Q: The target is hydroxymyristoyl-ACP dehydratase from Caulobacteraceae: MTKDQIARAIPHAGAMNLLHAVTGGDRDWIACTAVSHRDPANPLRHDGRLPSSAGAEYAAQAIALHAQLTGIEKEPRRGFLAVVNNLTWTRDRLDQVAGDLEVRAEQLAATGAALQYAITLVGDGQVLVMGELMVALERA

The starting design is a 79-residue minibinder: MKKKKKFVVKIDITDGNTGATYKVTAEVEEDGDVTVKTDKFTYKVKKLDADSDYYEIEITSNDTGDTYYIYISLFYFAR

Predicted structure:
């Protein structure tokens, strides 16, 4: 799945579409790559620096893709990132990562009201960001 | 009847380099920016892009001035 296909699958547009490609997955998980951390026009940069906490948004986009591709939702619904839990990082900024980012989201639970995922970002052979995210689903 | 919606976001972050931990419960209003100051930190919520439902939560330590950013988006599962 390419960047153009990703842009059609989730509501993120232009520079806010952070992912590059889907590289793997099944009903329980998705893996994506990203190159946007090296883009000086990345809208999440502050003073030219992409904070590692932005990794939560990278993972949230992967979760949205996973939910779309697996058909977890039968109807169009609003969802939003409602819980960012135990989010931590090993570097202050992602823009200094030379290689591609690898974004992995693994589904921990799915209910009619919420999706829960464990997330990891890897770059330059290191785990850069880890955490758990919950996406809340607006009632149908 | 339409209602202005508020979203509650719960954030628990730890800076792995300093060990500093922040637990934030933020109210996000669909139409407006919000600034909240607590004993330990100040957070600001603002819309990042007028044409999308992207929000930035800026968390600043009152003690150190250290600042962290969390981004949230509203999204639809497409048909």
């Amino acid at each position: 799945m390419t960047k153009d296909q990703i842009a059609r699958a989730i509501p993120h547009a232009g520079a806010m579409n952070l992912l590059h490609a889907v590289t793997g997955g099944d009903r329980d998980w998705i893996a994506c790559t990203a190159v946007s951390h090296r883009d000086p026009a990345n809208p999440l940069r502050h003073d030219g620096r992409l904070p590692s906490s932005a990794g939560a948004e990278y993972a949230a986009q992967a979760i949205a893709l996973h939910a779309q591709l697996t058909g977890i939702e039968k109807e169009p619904r609003r969802g939003f990132l409602a819980v960012v839990n135990n989010l931590t990082w090993t570097r202050d900024r992602l823009d200094q990562v030379a290689g591609d980012l690898e974004v992995r989201a693994e589904q921990l639970a799915a209910t009619g009201a919420a999706l829960q995922y464990a997330i990891t970002l890897v770059g330059d052979g290191q785990v850069l960001v880890m955490g758990e995210l919950m996406v809340a689903l607006e009632r149908a | 009847m339409k209602k202005k919606k508020k979203f509650v976001v719960k954030i628990d972050i730890t800076d792995g380099n300093t060990g500093a931990t922040y637990k934030v419960t933020a109210e996000v209003e669909e139409d407006g920016d919000v600034t909240v100051k607590t004993d330990k930190f100040t957070y600001k919520v603002k819309k990042l892009d007028a044409d999308s439902d992207y929000y930035e939560i800026e968390i600043t330590s009152n003690d150190t001035g250290d600042t962290y950013y969390i981004y949230i988006s509203l999204f639809y599962f497409a048909r």

Where does it sit?

A: All structures and effects here are computed predictions, with no binding measurements behind them. The binder's first strand pairs with the target backbone from A82 to L87, and its seventh pairs with target R77 and G79. Its fifth and sixth strands bring tyrosines against target H46, E57 and their neighbours. Each mutant is built on the running best and compared with it.

Q: What do G16W and E56H do to the binder?

A: They are predicted to weaken binding. In its loop, W16 keeps the backbone bond to target W89 and adds contact with T88, but H56, on the fifth strand, loses glutamate's hydrogen bond to target H46.

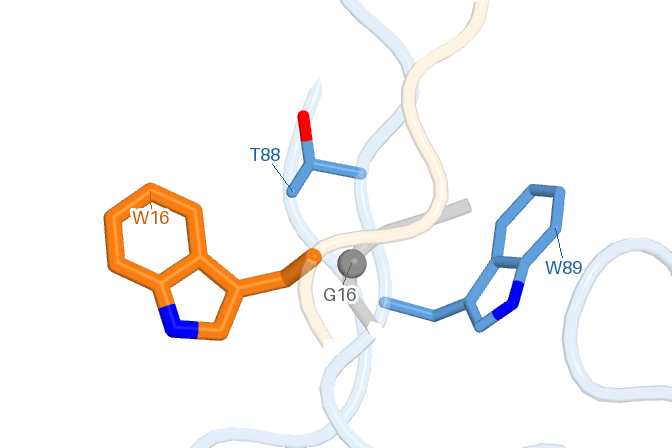
G16W beside target T88 and W89, with the old side chain gray, the new one orange and target residues blue. These views use one predicted model apiece and draw its polar contacts as dashes; the text goes by what most predictions agree on, which may be fewer bonds.

Q: And L48F with Y69A?

A: This mutant is predicted to weaken binding greatly, and cannot be placed reliably on the target. Loop residue L48 lay against target M16, and sixth-strand Y69 against target H46 and P51. Removing that ring may take away an important support.

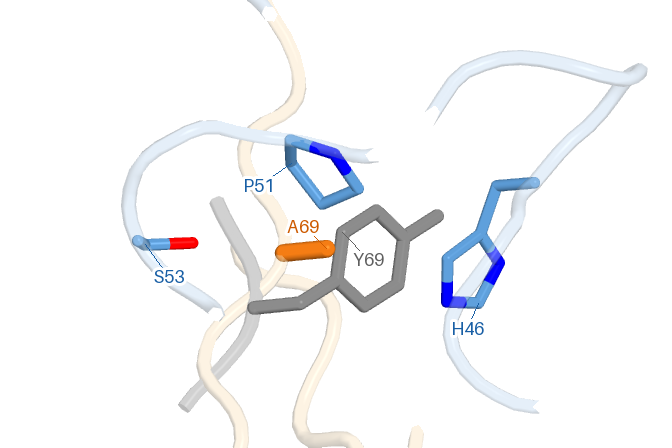
Y69A laid onto the earlier design's pose, with target H46, P51 and S53.

Q: What about T14S with Y76F?

A: Weaker binding is predicted. First-strand S14 still pairs with target L87 but loses the hydrogen bond to T88. Seventh-strand F76 rests on target R78 as tyrosine did, while binder I70 leaves target V84.

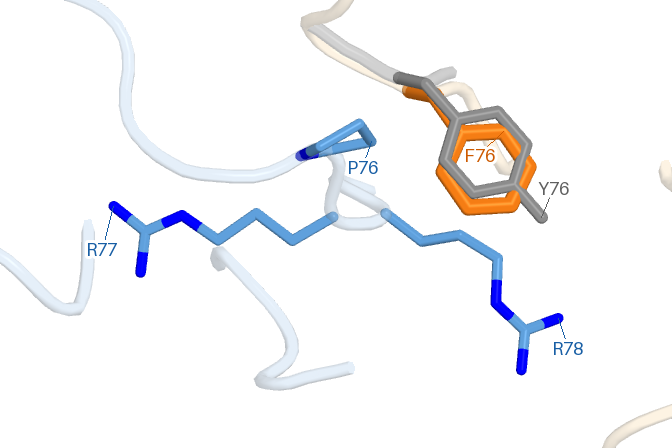
Y76F with target P76, R77 and R78.

Q: How does K37T fare?

A: It is predicted to weaken binding. Neither residue at this third-strand position steadily touches the target. Binder I70 and I72 lose hydrophobic contacts and F75 loses its backbone bond to target G79, but the contacts do not explain why.

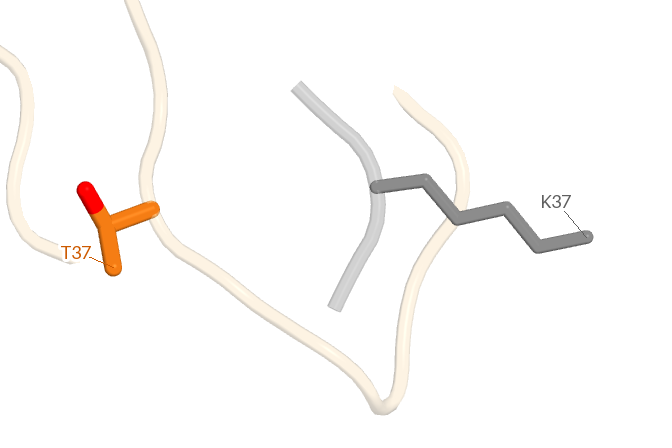
K37T, with the old binder laid onto the new pose.

Q: What comes of D15E with F77Y?

A: The pair is expected to weaken binding. First-strand E15 only grazes target W89, where aspartate sat closely. Seventh-strand Y77 loses phenylalanine's contacts with target A64 and L115, perhaps because a hydroxyl suits that nonpolar patch poorly.

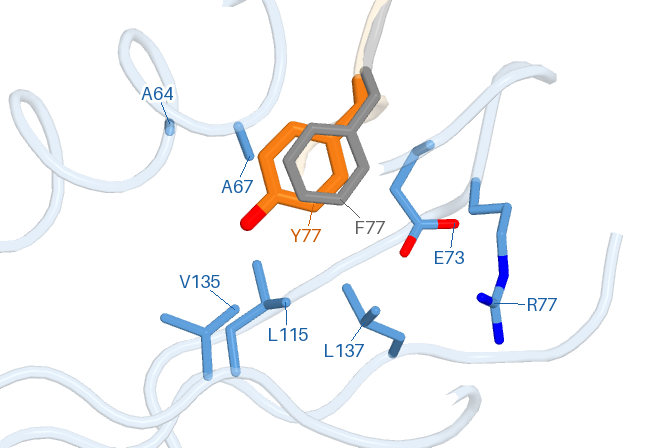
F77Y among target A64, A67, E73, L115 and L137.

Q: And D12L with L48F?

A: Binding is predicted to weaken. First-strand L12 keeps its backbone pairing and touches target N85, and F48 reaches beyond target M16 to P43 and L44. However, binder I13 loses contact with target L87, and T14 its bond to target T88. Since L48F allows a defined pose here, Y69A is the likelier cause of the earlier disruption.

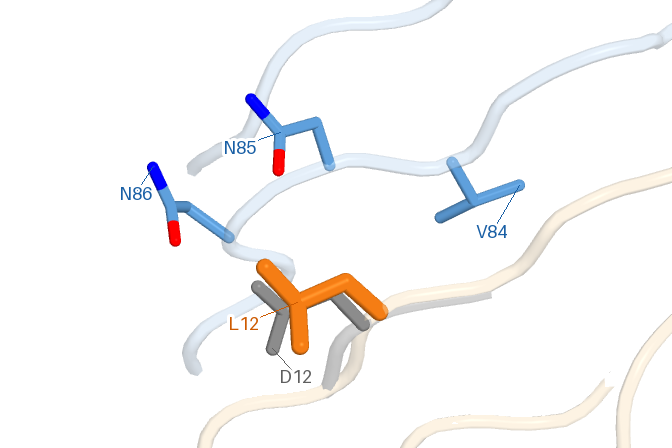
D12L with target V84, N85 and N86.

Q: What do N17D and F77I do?

A: They are predicted to weaken binding. Loop residue D17 loses asparagine's hydrogen bond to target D92, plausibly through charge repulsion. The smaller I77 no longer reaches target A64, L115 or L137. Either change could be responsible.

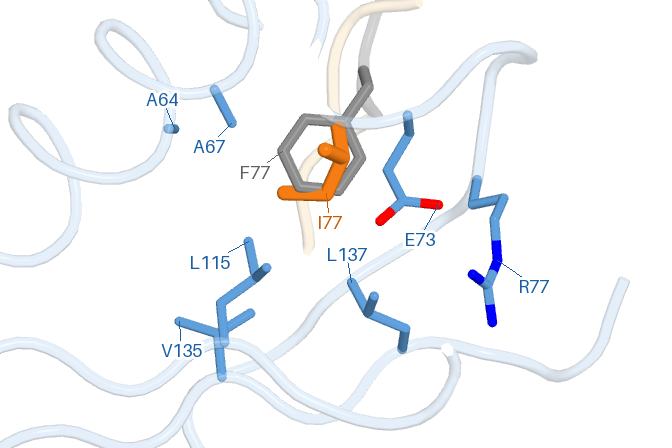
F77I among target A64, A67, E73, L115 and L137.

Q: How about V9L with F77Y?

A: The prediction is weaker binding. First-strand L9 settles against target L81, A82 and V83, where valine made little contact. But Y77 trades target A64, E73, L115 and L137 for P76, and binder I70 loses target V84.

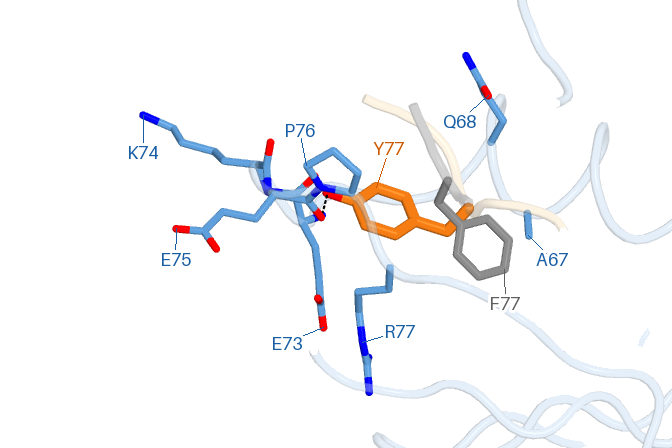
F77Y with target A67, E73, P76 and R77.

Q: And Y76E with A78N?

A: This mutant is predicted to strengthen binding and becomes the running best. E76 stays against target R78, now with a complementary charge. Loop residue N78 keeps alanine's backbone bond to target Q68 and adds side-chain hydrogen bonds to Q68 and the backbone of target E73 and E75. An amide suits such exposed polar groups, though neither change is isolated.

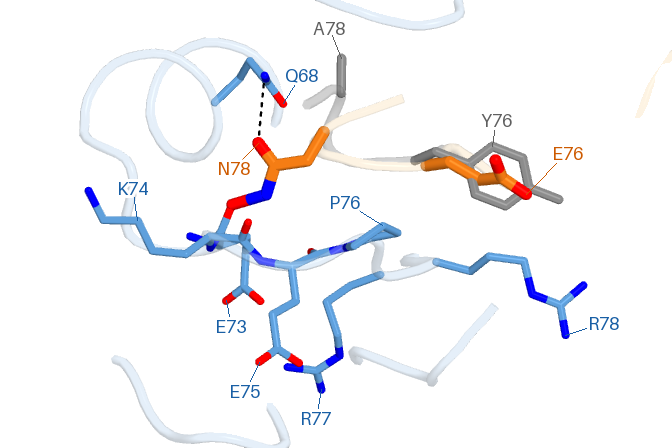
A78N and Y76E with target Q68, E73, E75 and R78.

Q: What about K10A with D15Y?

A: These first-strand changes are predicted to weaken binding. A10 preserves the pairing with target A82 and V84, and Y15 stays on target W89 while removing a negative charge near D92. Yet binder T14 and N17 lose their hydrogen bonds to target T88 and D92, which may outweigh that relief.

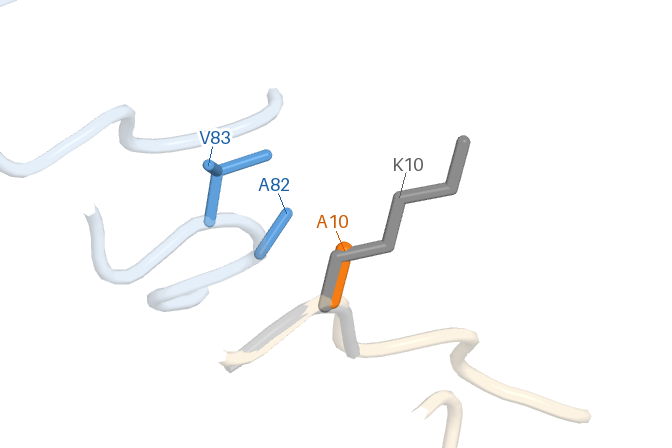
K10A with target A82 and V83.

Q: What does S73R do?

A: It is predicted to strengthen binding, and joins the running best. On the sixth strand, arginine keeps serine's hydrogen bond to target H12, lies against H12 and Q61, and forms a salt bridge with target E57. Its reach and charge probably compensate for the contacts that binder Y71 and F75 give up.

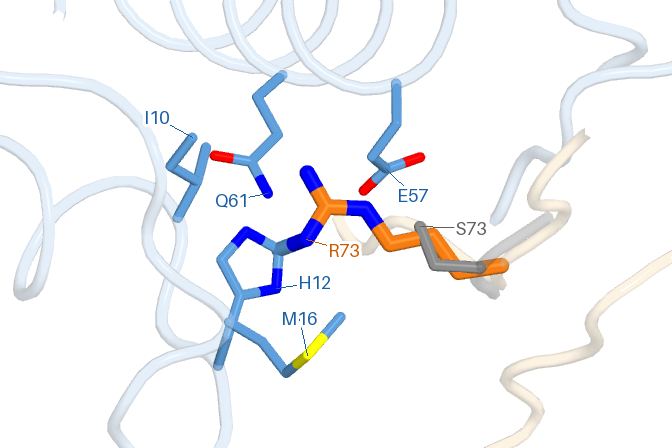
S73R with target H12, E57 and Q61.

Q: And G16K with N17V?

A: Binding is expected to weaken. K16 keeps the backbone bond to target W89 and touches T88, while V17 exchanges the hydrogen bond to target D92 for contact with R91. Losing that bond, or glycine's flexibility in the loop, may be the cost.

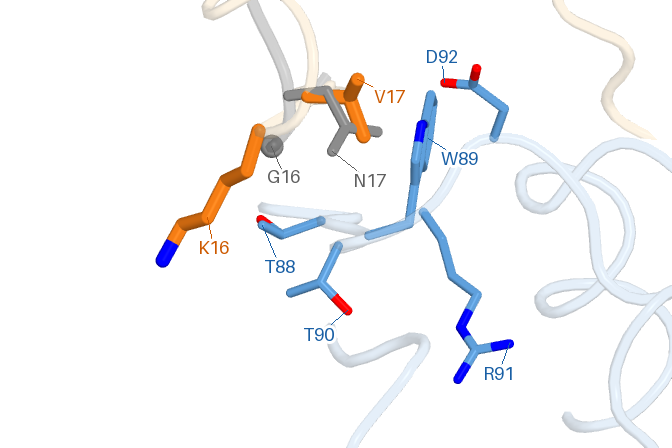
N17V and G16K with target T88, W89, R91 and D92.

Q: How does V8T fare?

A: Predicted binding is about the same, so V8 stays. Both similarly shaped side chains merely brush target F80 and A82 from the first strand.

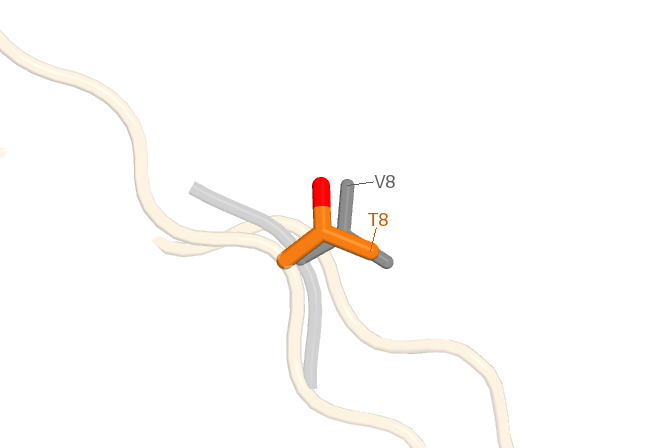
A close view of V8T.

Q: And R79K?

A: It leaves predicted binding essentially unchanged and is not kept. The binder's terminal arginine only skims target Q68, and lysine finds no lasting partner.

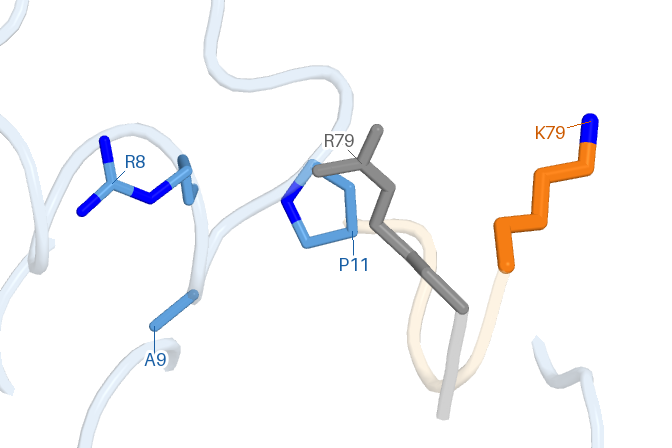
R79K with target R8, A9 and P11.

Q: What comes of F75Y with F77W?

A: Together they are predicted to strengthen binding, giving a new running best. Seventh-strand Y75 keeps target A64 and the backbone bond to G79, and touches P11 instead of A60. W77 leaves target E73 but retains A64 and A67, spreads over Q68, R77 to G79 and L137, and hydrogen-bonds to the A64 backbone. The broad indole and its NH may explain the gain, although Y75 could contribute. In this design, binder R73 touches only target A13.

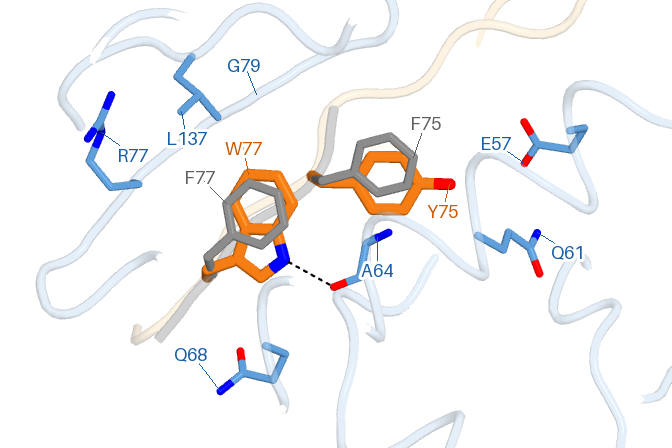
F77W and F75Y with target A64, Q68, R77, G79 and L137.

Q: What about T14I with Y71F?

A: They are predicted to weaken binding sharply. I14 keeps threonine's backbone bonds to target L87 and T88. Sixth-strand F71 still sits against target L44, A54 and E57, but lacks the hydroxyl that bonded to H46. That loss is a plausible cause, though T14I cannot be excluded.

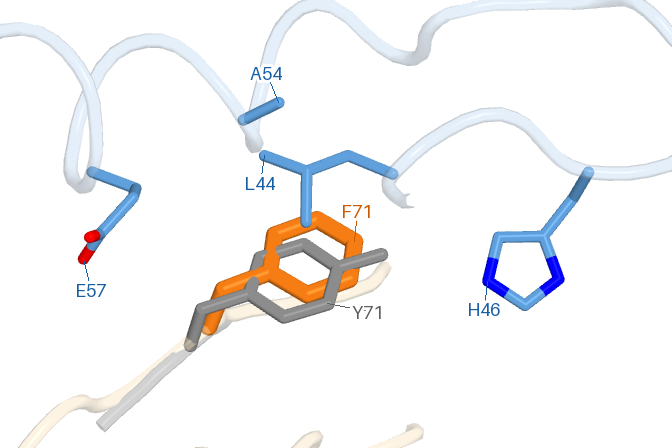
Y71F with target L44, H46, A54 and E57.

Q: And R73F with W77Y?

A: Weaker binding is predicted. F73 touches target P11 and H12 instead of A13. Y77 loses tryptophan's hydrogen bonds and broad contact, only grazing target P76, R77 and R78, which may be the greater cost.

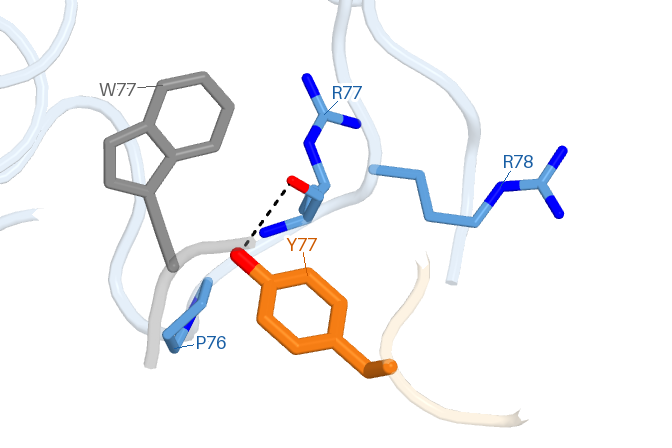
W77Y with target P76, R77 and R78, the old binder laid onto the new pose.

Q: What do K10V and I72K do?

A: This mutant is predicted to weaken binding greatly. V10 keeps the pairing with target A82 and V84. On the sixth strand, I72 lay against target L81, whereas K72 meets target F80. A charge among these hydrophobic groups is probably costly, though the two changes are not separated.

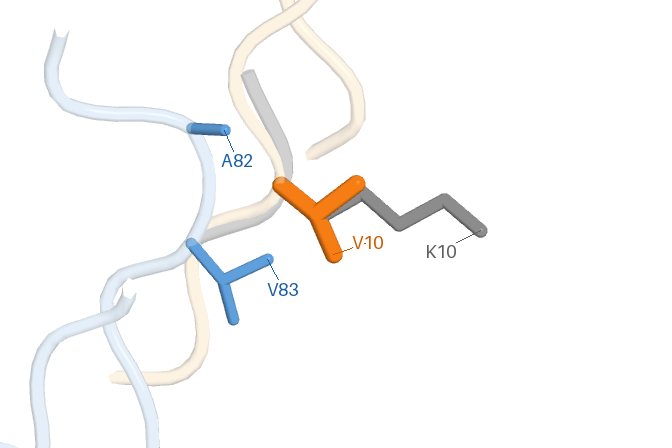
K10V with target A82 and V83.

Q: Which design is best overall?

A: The one carrying S73R, F75Y, Y76E, F77W and A78N, with a confidently modelled interface and far stronger predicted binding than the start: MKKKKKFVVKIDITDGNTGATYKVTAEVEEDGDVTVKTDKFTYKVKKLDADSDYYEIEITSNDTGDTYYIYIRLYEWNR

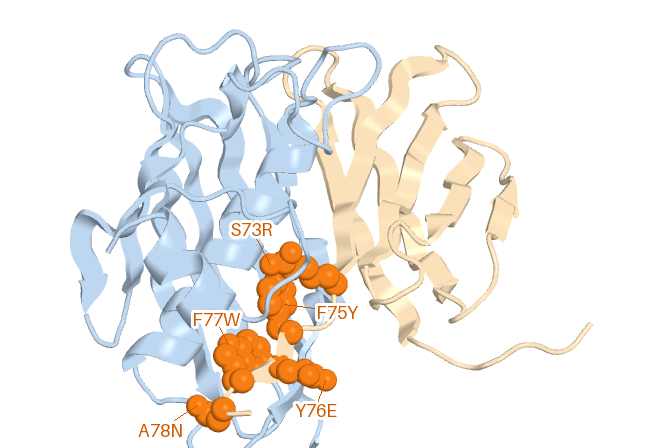
The whole final complex, with the target pale blue, the binder pale orange and side chains that differ from the start as orange spheres.

Q: So what does this target want from a binder?

A: The predictions favor backbone pairing in two places: binder residues 10 to 16 along target A82 to W89, and binder 75 and 77 against target G79 and R77. Hydrophobic binder residues I11, I13, I70 and I72 cover target L81, V84, L87 and W89. Near target H46, the favored binder residues are an aromatic Y69 and hydrogen-bonding Y71 and E56, while N17 supplies a neutral polar partner for target D92.

Toward the binder's end, the predictions favor arginine at 73, the only gain isolated by a single change, although its salt bridge does not persist. They also favor tyrosine at 75 together with tryptophan at 77 near target A64, and an acid at 76 facing target R78 together with an amide at 78 beside target Q68.

They argue against removing the ring at binder position 69 or the hydroxyl at 71, placing lysine at 72, putting aspartate or valine at 17, and using tyrosine or isoleucine at 77. Each of those warnings is inferred from paired changes.